Designing an antibody Fv against a flavodoxin-like protein

How does an antibody cover a surface that mixes oily side chains with charged ones? The oily groups favor burial, while the charges give up their water at a cost. That is the problem posed by this site on our target, a flavodoxin-like domain-containing protein from Thermodesulfobacteriota. Every structure and outcome here is computed, and none comes from a binding experiment.

The target sequence is: MDLYYFSYTGTSKEIALALARRFNAIPKEIKTYSFPYSFWLLLSFIPGFEIRANFEPPQSPYGVLVFPKWTFNCPPVTYFLKKISFEKLILIITYGGWREIPYGEYYKKLASKNCKEVEVIYIKRKLWERKKELSLLEIERNIKEVLNQFK

The starting Fv is: VH: QVQLVQSGAEVKKPGSSVKVSCKASGGTDDNFYISWVRQAPGQGLEYLGEVYMKKGSSNYNKKFKGRVTITADKSTSTAYMELSSLRSEDTAVYYCAREDYENGIPTGGFDYWGQGTMVTVSS VL: DVVMTQSPLSLPVTLGQPASISCRSSQSLLPLLLFFQLNWFQQRPGQSPRRLIYKATTRDSGVPDRFSGSGSGTDFTLKISRVEAEDVGVYYCMQNLHIPPTFGQGTKLEIK

A model of the two together, with the target as the first chain:
């Protein structure tokens, strides 16, 4: 299982590192430019827009990607998902506001161009902050259910 | 042509509930929100909440938290808004309006509106 | 909640003269890509609201070209270059960037 993350404020990274310990996986960061928050916010309004990113190549047919919901687009993640393929990919989307489901449906559709099966898990940032251990156990259970469909 | 058709006017007693329907027709997909907005007599517009027709997920204005429930029936392309514990100040025309999405973004906010449903709360 | 403040609230206008309606947000709606977050609506007496302008400046289909929208940041304007009798009604601005969406108080346009 390849475990990737992209994070700006740290919540997605925190979840990814916790999952890496639970699954004995090496977390793989998606790295990109150090733009100020206001530039990322501006770019987040442009759906489909890519920003070049660096990442370790996949080494497994199964992937997990943890990343944040931005307004309409997370450009480094858009770049990443156009460049990789998996037999099974789980998207874990961290969010704070509204409209996470259209965002996740967009990325599910995008990832499905290169991946045979894509599933989406949504994690509200405030719920993670309040109940980290319960949230982590629930995420772990969902990952095991999805991946155990394949031997 | 997209059309939003709402259920008829209602007269309710304080403490009861009302459920207003909004049927969407003439569209090409279910990739849109139905939002609910109300207008008390002689007053402005007030947002209540929304539902995503494709998945039935809802968001609510905190002002109405606990009293409003907004749902979707994808098979009939119909959204519902239920307001409970009615008070006289809930007397208003209730509108539904569409916000269409394409590739995860809105293509135009509230481009179509229903005809409105008058809800009168009186003893 | 973001407060949308319209000015004036009552706008009597002589037929054929220009009209201008101002809308100010209590928080920035950010420049450039936030145009789709500010809309203008017209509500004729006894009717549902009708969208006139979306994305701050884009006229909706079937809206006469005498209507135009402008502005950015916190300040937005709806202009009618030559008011006609059919323009009577209440005009609302709405922001949809900040949760929840919020409307201005409305501007009642009347013919003198």
């Amino acid at each position: 299982m390849d475990l990737y993350y992209f994070s700006y404020t740290g919540t997605s990274k925190e979840i990814a590192l916790a999952l890496a310990r639970r699954f004995n996986a090496i977390p793989k960061e998606i790295k990109t430019y150090s733009f100020p928050y206001s530039f990322w916010l501006l770019l987040s309004f442009i759906p489909g827009f890519e920003i070049r990113a660096n990442f370790e190549p996949p080494q497994s047919p199964y992937g997990v990607l943890v990343f944040p919901k931005w307004t309409f687009n997370c450009p480094p993640v858009t770049y990443f998902l156009k460049k990789i393929s998996f037999e099974k990919l789980i998207l874990i989307i961290t969010y704070g506001g509204w409209r996470e489901i259209p965002y996740g449906e967009y990325y599910k559709k995008l990832a499905s161009k290169n991946c045979k099966e894509v599933e989406v898990i949504y994690i509200k940032r405030k719920l993670w902050e309040r109940k980290k251990e319960l949230s982590l156990l629930e995420i772990e259970r969902n990952i095991k259910e999805v991946l155990n469909q394949f031997k | 042509q997209v059309q939003l058709v709402q259920s008829g006017a209602e007269v309710k007693k304080p403490g009861s509930s009302v459920k207003v329907s909004c049927k969407a027709s003439g569209g090409t997909d279910d990739n849109f929100y139905i939002s609910w907005v109300r207008q008390a007599p002689g007053q402005g517009l007030e947002y209540l909440g929304e539902v995503y027709m494709k998945k039935g997920s809802s968001n609510y204005n905190k002002k109405f938290k606990g009293r409003v429930t907004i749902t979707a029936d994808k098979s009939t392309s119909t959204a519902y808004m239920e307001l409970s514990s009615l008070r006289s100040e809930d007397t208003a025309v209730y509108y539904c309006a569409r916000e269409d999405y394409e590739n995860g973004i809105p293509t135009g906010g509230f481009d179509y509106w229903g005809q409105g449903t008058m809800v009168t709360v009186s003893s | 909640d973001v407060v949308m403040t319209q000015s004036p609230l009552s706008l009597p206008v002589t037929l054929g003269q220009p009209a201008s309606i101002s809308c100010r947000s209590s928080q920035s709606l950010l420049p450039l890509l936030l145009f789709f977050q500010l809309n203008w609506f017209q509500q004729r007496p006894g009717q549902s609201p009708r969208r006139l302008i979306y994305k701050a400046t884009t006229r909706d289909s079937g809206v006469p070209d005498r209507f135009s929208g402008s502005g950015s940041g916190t300040d937005f304007t709806l202009k009618i270059s030559r008011v006609e009798a059919e323009d009577v009604g209440v005009y609302y601005c709405m922001q949809n960037l900040h949760i929840p969406p919020t409307f201005g108080q409305g501007t009642k346009l009347e013919i003198k």

Numbering runs sequentially along each chain, not by an antibody scheme. The target's helices present Tyr37, Ser38, Leu41, Leu42 and Phe45, along with Ile101, Pro102, Tyr103, Glu105 and Tyr106. Its loops add Pro47, Phe72, Trp98 and Arg99. We compare each mutant with the parent sequence, meaning the best design up to that point.

Mutant 1. With light-chain Leu97→Val in CDR-L3, predicted affinity is about the same. Leucine rests against target Phe45, which the shorter valine only grazes. Light-chain Leu33 also leaves that ring, and heavy-chain Lys55 loses its salt bridge to target Glu105. These contacts seem to matter little here, and leucine stays.

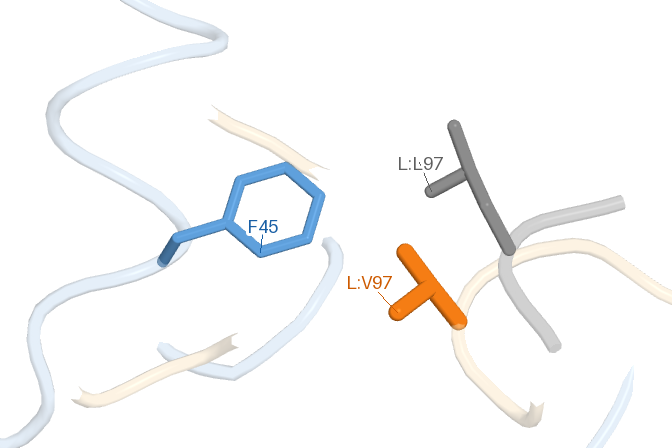
Light-chain Leu97→Val beside target Phe45, with the old side chain in gray, the new in orange and the target in blue. Each close-up shows one of several predicted models, with close polar atoms joined by dashes; the text counts only contacts that most of the models share.

Mutant 2. Heavy-chain Tyr101→Leu in CDR-H3 ranks better. Tyrosine hydrogen-bonds to target Arg99 and lies against target Pro102; leucine keeps only the proline contact. The salt bridge from heavy-chain Lys55 to target Glu105 also goes, as does the contact of light-chain Pro101 with target Trp98. Lost contacts hardly explain a gain, though perhaps the hydroxyl's bond fails to repay the cost of leaving water. Leucine enters the parent sequence.

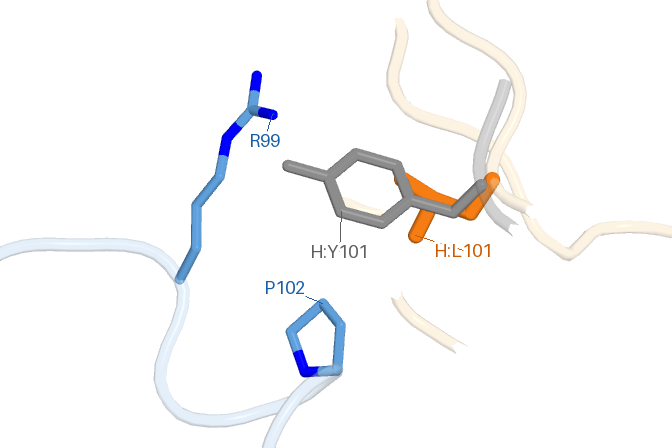
Heavy-chain Tyr101→Leu with target Arg99 and Pro102.

Mutant 3. We combine heavy-chain Lys55→Val in CDR-H2 with light-chain Phe35→Arg in CDR-L1 and His98→Glu and Ile99→Phe in CDR-L3, and predicted affinity falls. Valine keeps target Ile101 but loses Glu105, and arginine gives up the old ring's contacts with target Phe45 and Ile46. Light-chain position 98 has no steady partner either way. The new phenylalanine still meets target Trp98, but heavy-chain Tyr47 and Asn59 no longer do. Heavy-chain Lys54 gains a salt bridge to target Glu105, and light-chain Leu30 reaches target Leu41. Lost nonpolar packing may outweigh these gains, but we cannot blame any one mutation. None is kept.

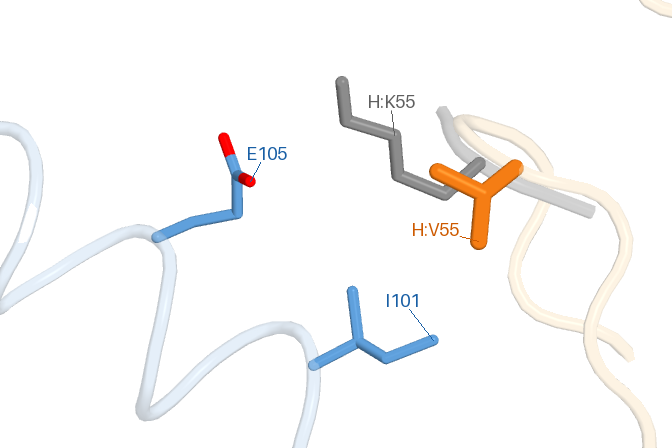
Heavy-chain Lys55→Val with target Ile101 and Glu105.

Mutant 4. Heavy-chain Tyr52→Gln in CDR-H2 is predicted to weaken binding greatly. The tyrosine covers target Ile101 and Pro102, a nonpolar patch that a flexible amide probably suits poorly. The mutant cannot be placed reliably on the target, so its contacts are unknown. Tyrosine stays.

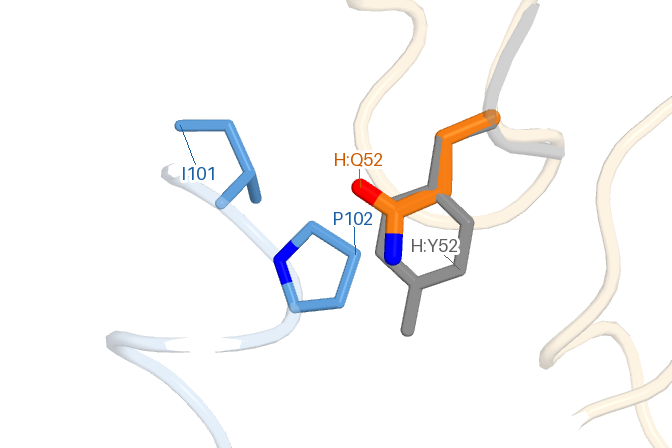
Heavy-chain Tyr52→Gln laid onto the parent's pose, with target Ile101 and Pro102.

Mutant 5. Heavy-chain Tyr52→Gly ranks far worse. Glycine offers target Ile101 and Pro102 no side chain, and again no trustworthy complex emerges. Together, the two replacements suggest that the broad ring helps seat the antibody, and we retain it.

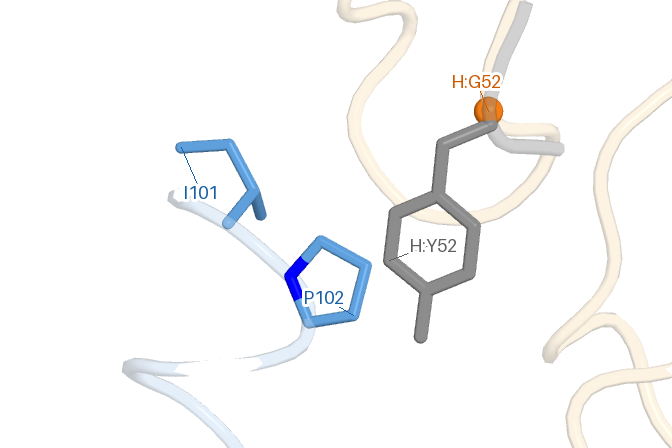
Heavy-chain Tyr52→Gly laid onto the parent's pose, with target Ile101 and Pro102.

Mutant 6. Light-chain Leu33→Ala in CDR-L1 leaves predicted affinity essentially unchanged. Although this leucine touches the target in the starting design, it has no stable contact in the current parent, and neither does alanine. There appears to be little to lose, and the parent sequence stands.

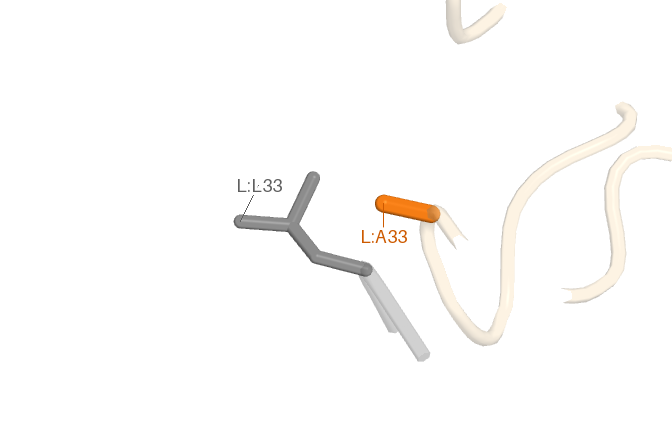
Light-chain Leu33→Ala, with no target residue near enough to draw.

Mutant 7. Light-chain Gln37→Met, also in CDR-L1, ranks about level with the parent. Neither the polar amide nor the oilier thioether engages the target steadily, which may explain the indifference. Light-chain Leu32 loses target Leu42 at no evident cost. Glutamine stays.

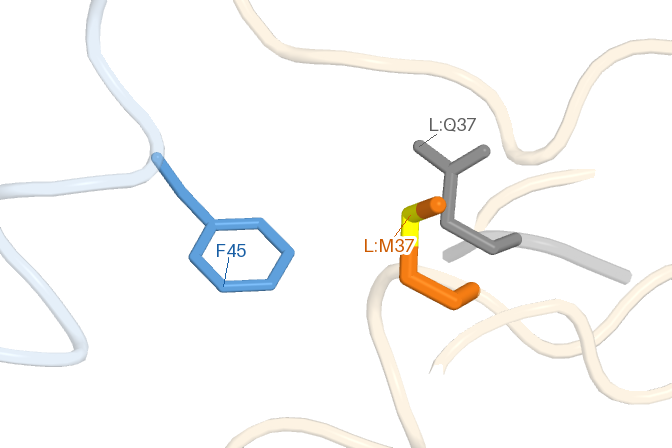
Light-chain Gln37→Met with target Phe45.

Mutant 8. With heavy-chain Ile105→Ala in CDR-H3, predicted affinity rises sharply. Isoleucine touches target Pro47 and Phe72, whereas alanine touches only Phe72. However, heavy-chain Asn103 now reaches target Pro47, and light-chain Leu30 meets target Leu41. A plausible reading is that removing a branched side chain lets the surrounding loops settle more comfortably. We carry alanine forward.

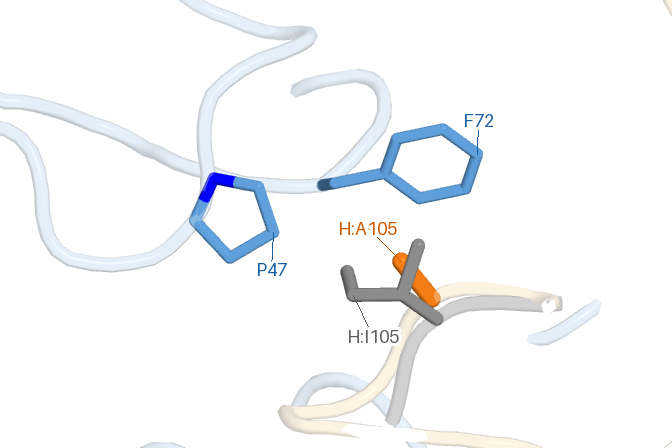
Heavy-chain Ile105→Ala with target Pro47 and Phe72.

Mutant 9. Heavy-chain Lys55→Val, together with light-chain Leu32→Phe, Phe35→Lys and Ile99→Phe, ranks far worse. Valine preserves the contacts with target Ile101 and Glu105. In the light chain, position 32 lets go of target Leu42 and Phe45, position 35 loses its faint touch on target Phe45, and Leu30 leaves target Leu41, although Leu34 picks up target Phe45. Light-chain Phe99 holds target Trp98 but not Gly97. As in mutant 3, heavy-chain Tyr47 and Asn59 come away from that tryptophan. Disturbed nonpolar packing is a likely cause, but the mutations are not separated, and all are dropped.

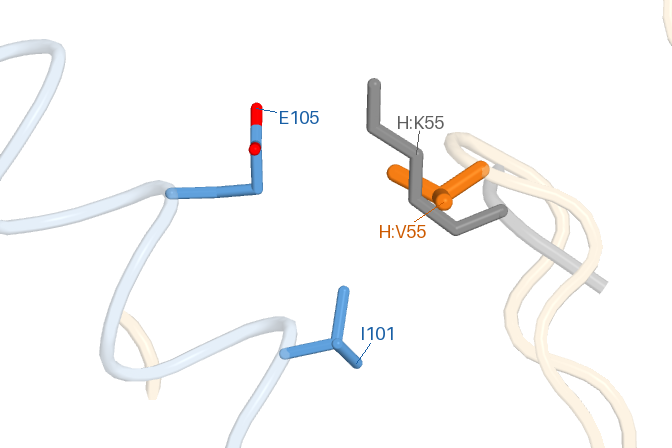
Heavy-chain Lys55→Val beside target Ile101 and Glu105.

Mutant 10. For heavy-chain Ala105→Tyr, predicted affinity falls steeply. Where alanine meets only target Phe72, tyrosine adds target Pro47 and Tyr106 and a hydrogen bond to the Phe72 backbone. Meanwhile, heavy-chain Asn103 loses target Pro47. Notice that more contacts need not mean a better fit: the ring may prop the loop out of its preferred position. Alanine remains.

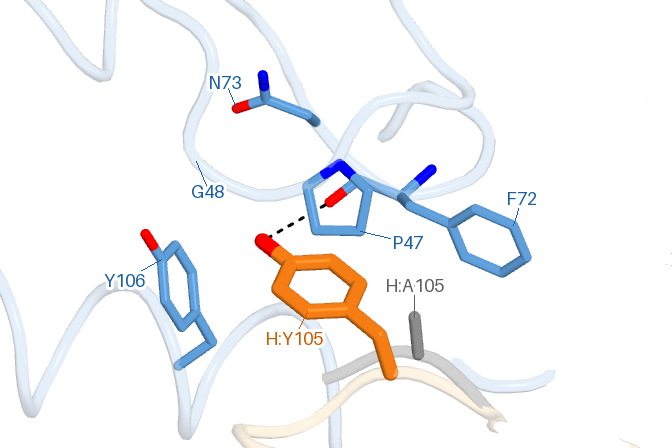
Heavy-chain Ala105→Tyr among target residues including Pro47, Phe72 and Tyr106.

Mutant 11. Heavy-chain Ala105→Arg is predicted to weaken binding greatly. Arginine reaches target Pro47 as well as Phe72, much as isoleucine does, and brings a charge to these nonpolar partners. Since isoleucine, tyrosine and arginine all trail alanine badly, size is the simplest shared explanation. We keep alanine.

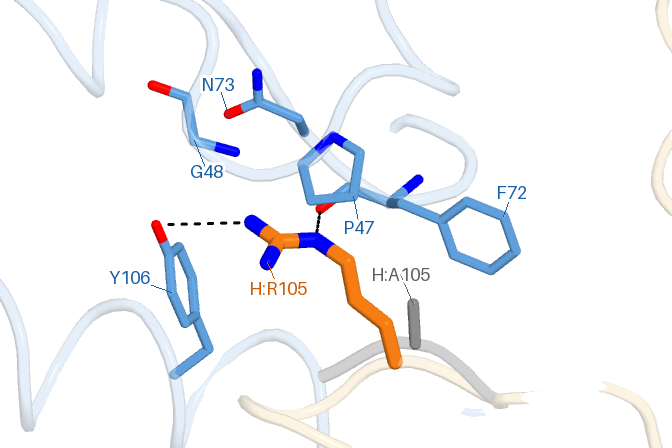
Heavy-chain Ala105→Arg among target residues including Pro47, Phe72 and Tyr106.

Mutant 12. Heavy-chain Glu50→Asp in CDR-H2 ranks far worse. Glutamate both lies against target Trp98 and forms a salt bridge with target Arg99. Aspartate, one methylene shorter, keeps the bridge but loses the tryptophan, and light-chain Leu30 slips off target Leu41. Reach apparently matters as well as charge, and glutamate stays.

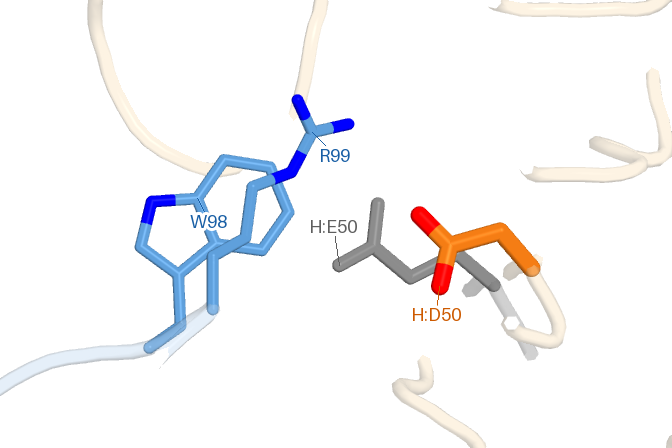
Heavy-chain Glu50→Asp with target Trp98 and Arg99.

Mutant 13. With heavy-chain Glu99→His in CDR-H3, predicted affinity falls. The salt bridge to target Arg99 gives way to a glancing contact. Heavy-chain Glu50 and Pro106 now press against that arginine, and heavy-chain Ala105 reaches target Pro47, but this packing seems a poor substitute for a charge pair. The parent sequence stands.

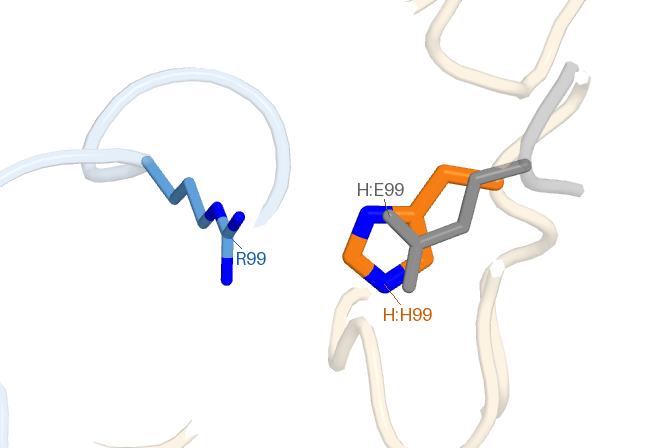
Heavy-chain Glu99→His with target Arg99.

Mutant 14. Heavy-chain Ser57→Asn in CDR-H2 ranks worse. Both side chains sit against target Ile101, so the contacts do not explain the difference. A larger polar group may be awkward beside that hydrocarbon. Serine is retained.

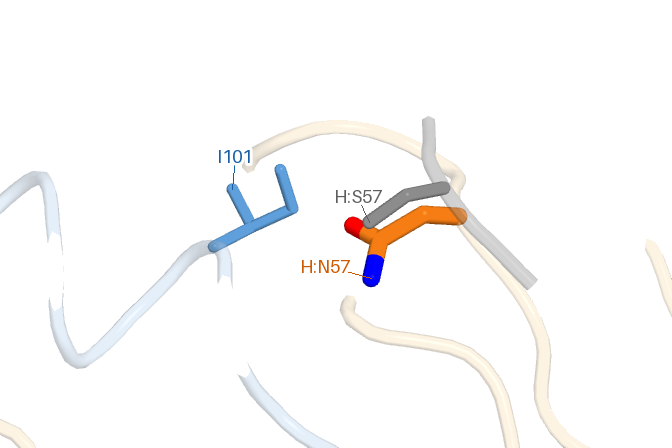
Heavy-chain Ser57→Asn with target Ile101.

Mutant 15. Heavy-chain Leu101→Phe, combined with light-chain Leu33→Ala, Gln37→Met and His98→Glu, is predicted to strengthen binding. Phenylalanine keeps target Pro102 and adds Arg99, offering a ring without tyrosine's hydroxyl. The light-chain positions, previously without steady partners, now meet the target: alanine at Phe45, methionine at Phe45 and Phe72, and glutamate faintly at Trp98. Light-chain Phe36 also gains target Phe45, and the light-chain Leu97 backbone hydrogen-bonds to target Trp98, which heavy-chain Tyr47 leaves. The alanine and methionine mutations are each neutral alone in an earlier parent, so context may matter, but no single change can take the credit. All four enter the parent sequence.

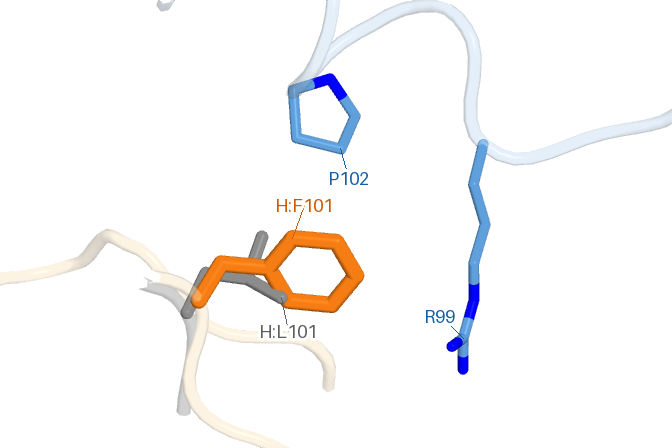
Heavy-chain Leu101→Phe with target Arg99 and Pro102.

Mutant 16. Light-chain Leu30→Ile in CDR-L1 makes little difference to predicted affinity. Leucine touches target Tyr37 and Leu41, while its isomer keeps only Leu41, suggesting that the tyrosine contact adds little. Leucine stays.

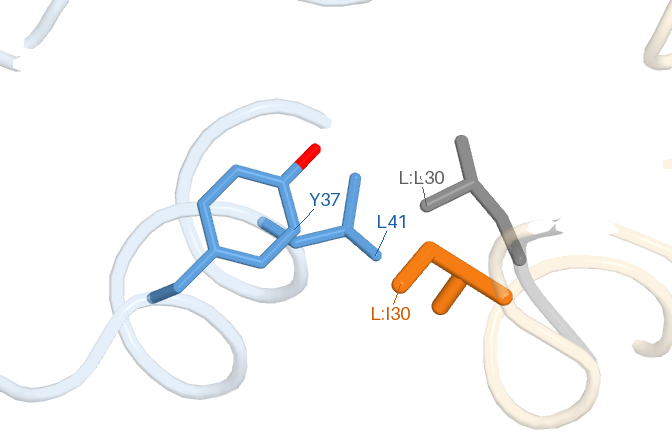
Light-chain Leu30→Ile with target Tyr37 and Leu41.

The best design overall is mutant 15, which ranks far better than the start and has a confidently predicted interface. Its net changes are heavy-chain Tyr101→Phe and Ile105→Ala, with light-chain Leu33→Ala, Gln37→Met and His98→Glu.

Its sequence is: VH: QVQLVQSGAEVKKPGSSVKVSCKASGGTDDNFYISWVRQAPGQGLEYLGEVYMKKGSSNYNKKFKGRVTITADKSTSTAYMELSSLRSEDTAVYYCAREDFENGAPTGGFDYWGQGTMVTVSS VL: DVVMTQSPLSLPVTLGQPASISCRSSQSLLPLALFFMLNWFQQRPGQSPRRLIYKATTRDSGVPDRFSGSGSGTDFTLKISRVEAEDVGVYYCMQNLEIPPTFGQGTKLEIK

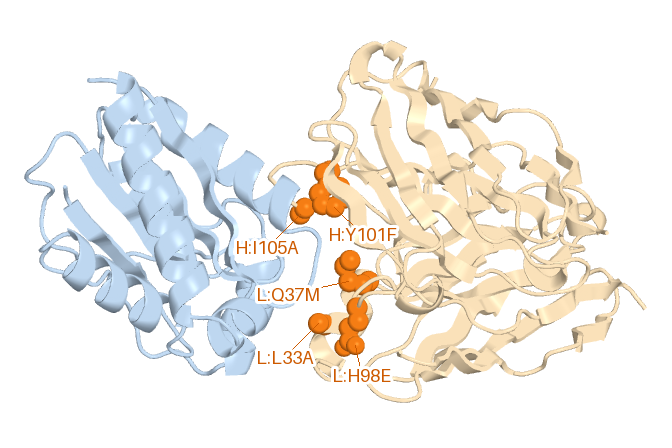
The whole final complex, with the target in pale blue, the binder in pale orange and side chains that differ from the start as orange spheres.

So what does this target want? The predictions favor two heavy-chain glutamates around target Arg99: Glu99 for its charge, and Glu50 with enough length to touch target Trp98 too. They favor heavy-chain Tyr52 over target Ile101 and Pro102, a nonpolar side chain at heavy-chain 101, and small residues at heavy-chain 57 and especially 105, where alanine faces target Phe72. In the best model, light-chain Leu30, Ala33, Phe36 and Met37 cover the oily patch around target Phe45, while light-chain Ile99, Pro101 and the Leu97 backbone hold target Trp98.

The predictions argue against removing the ring at heavy-chain 52, shortening the acid at heavy-chain 50, losing the charge at heavy-chain 99 or adding bulk at heavy-chain 105. They also disfavor the combinations that place a positive charge at light-chain 35, phenylalanine at light-chain 99 and valine at heavy-chain 55, though those effects remain entangled. At this site, how well a side chain fits appears to count for more than how many residues it touches.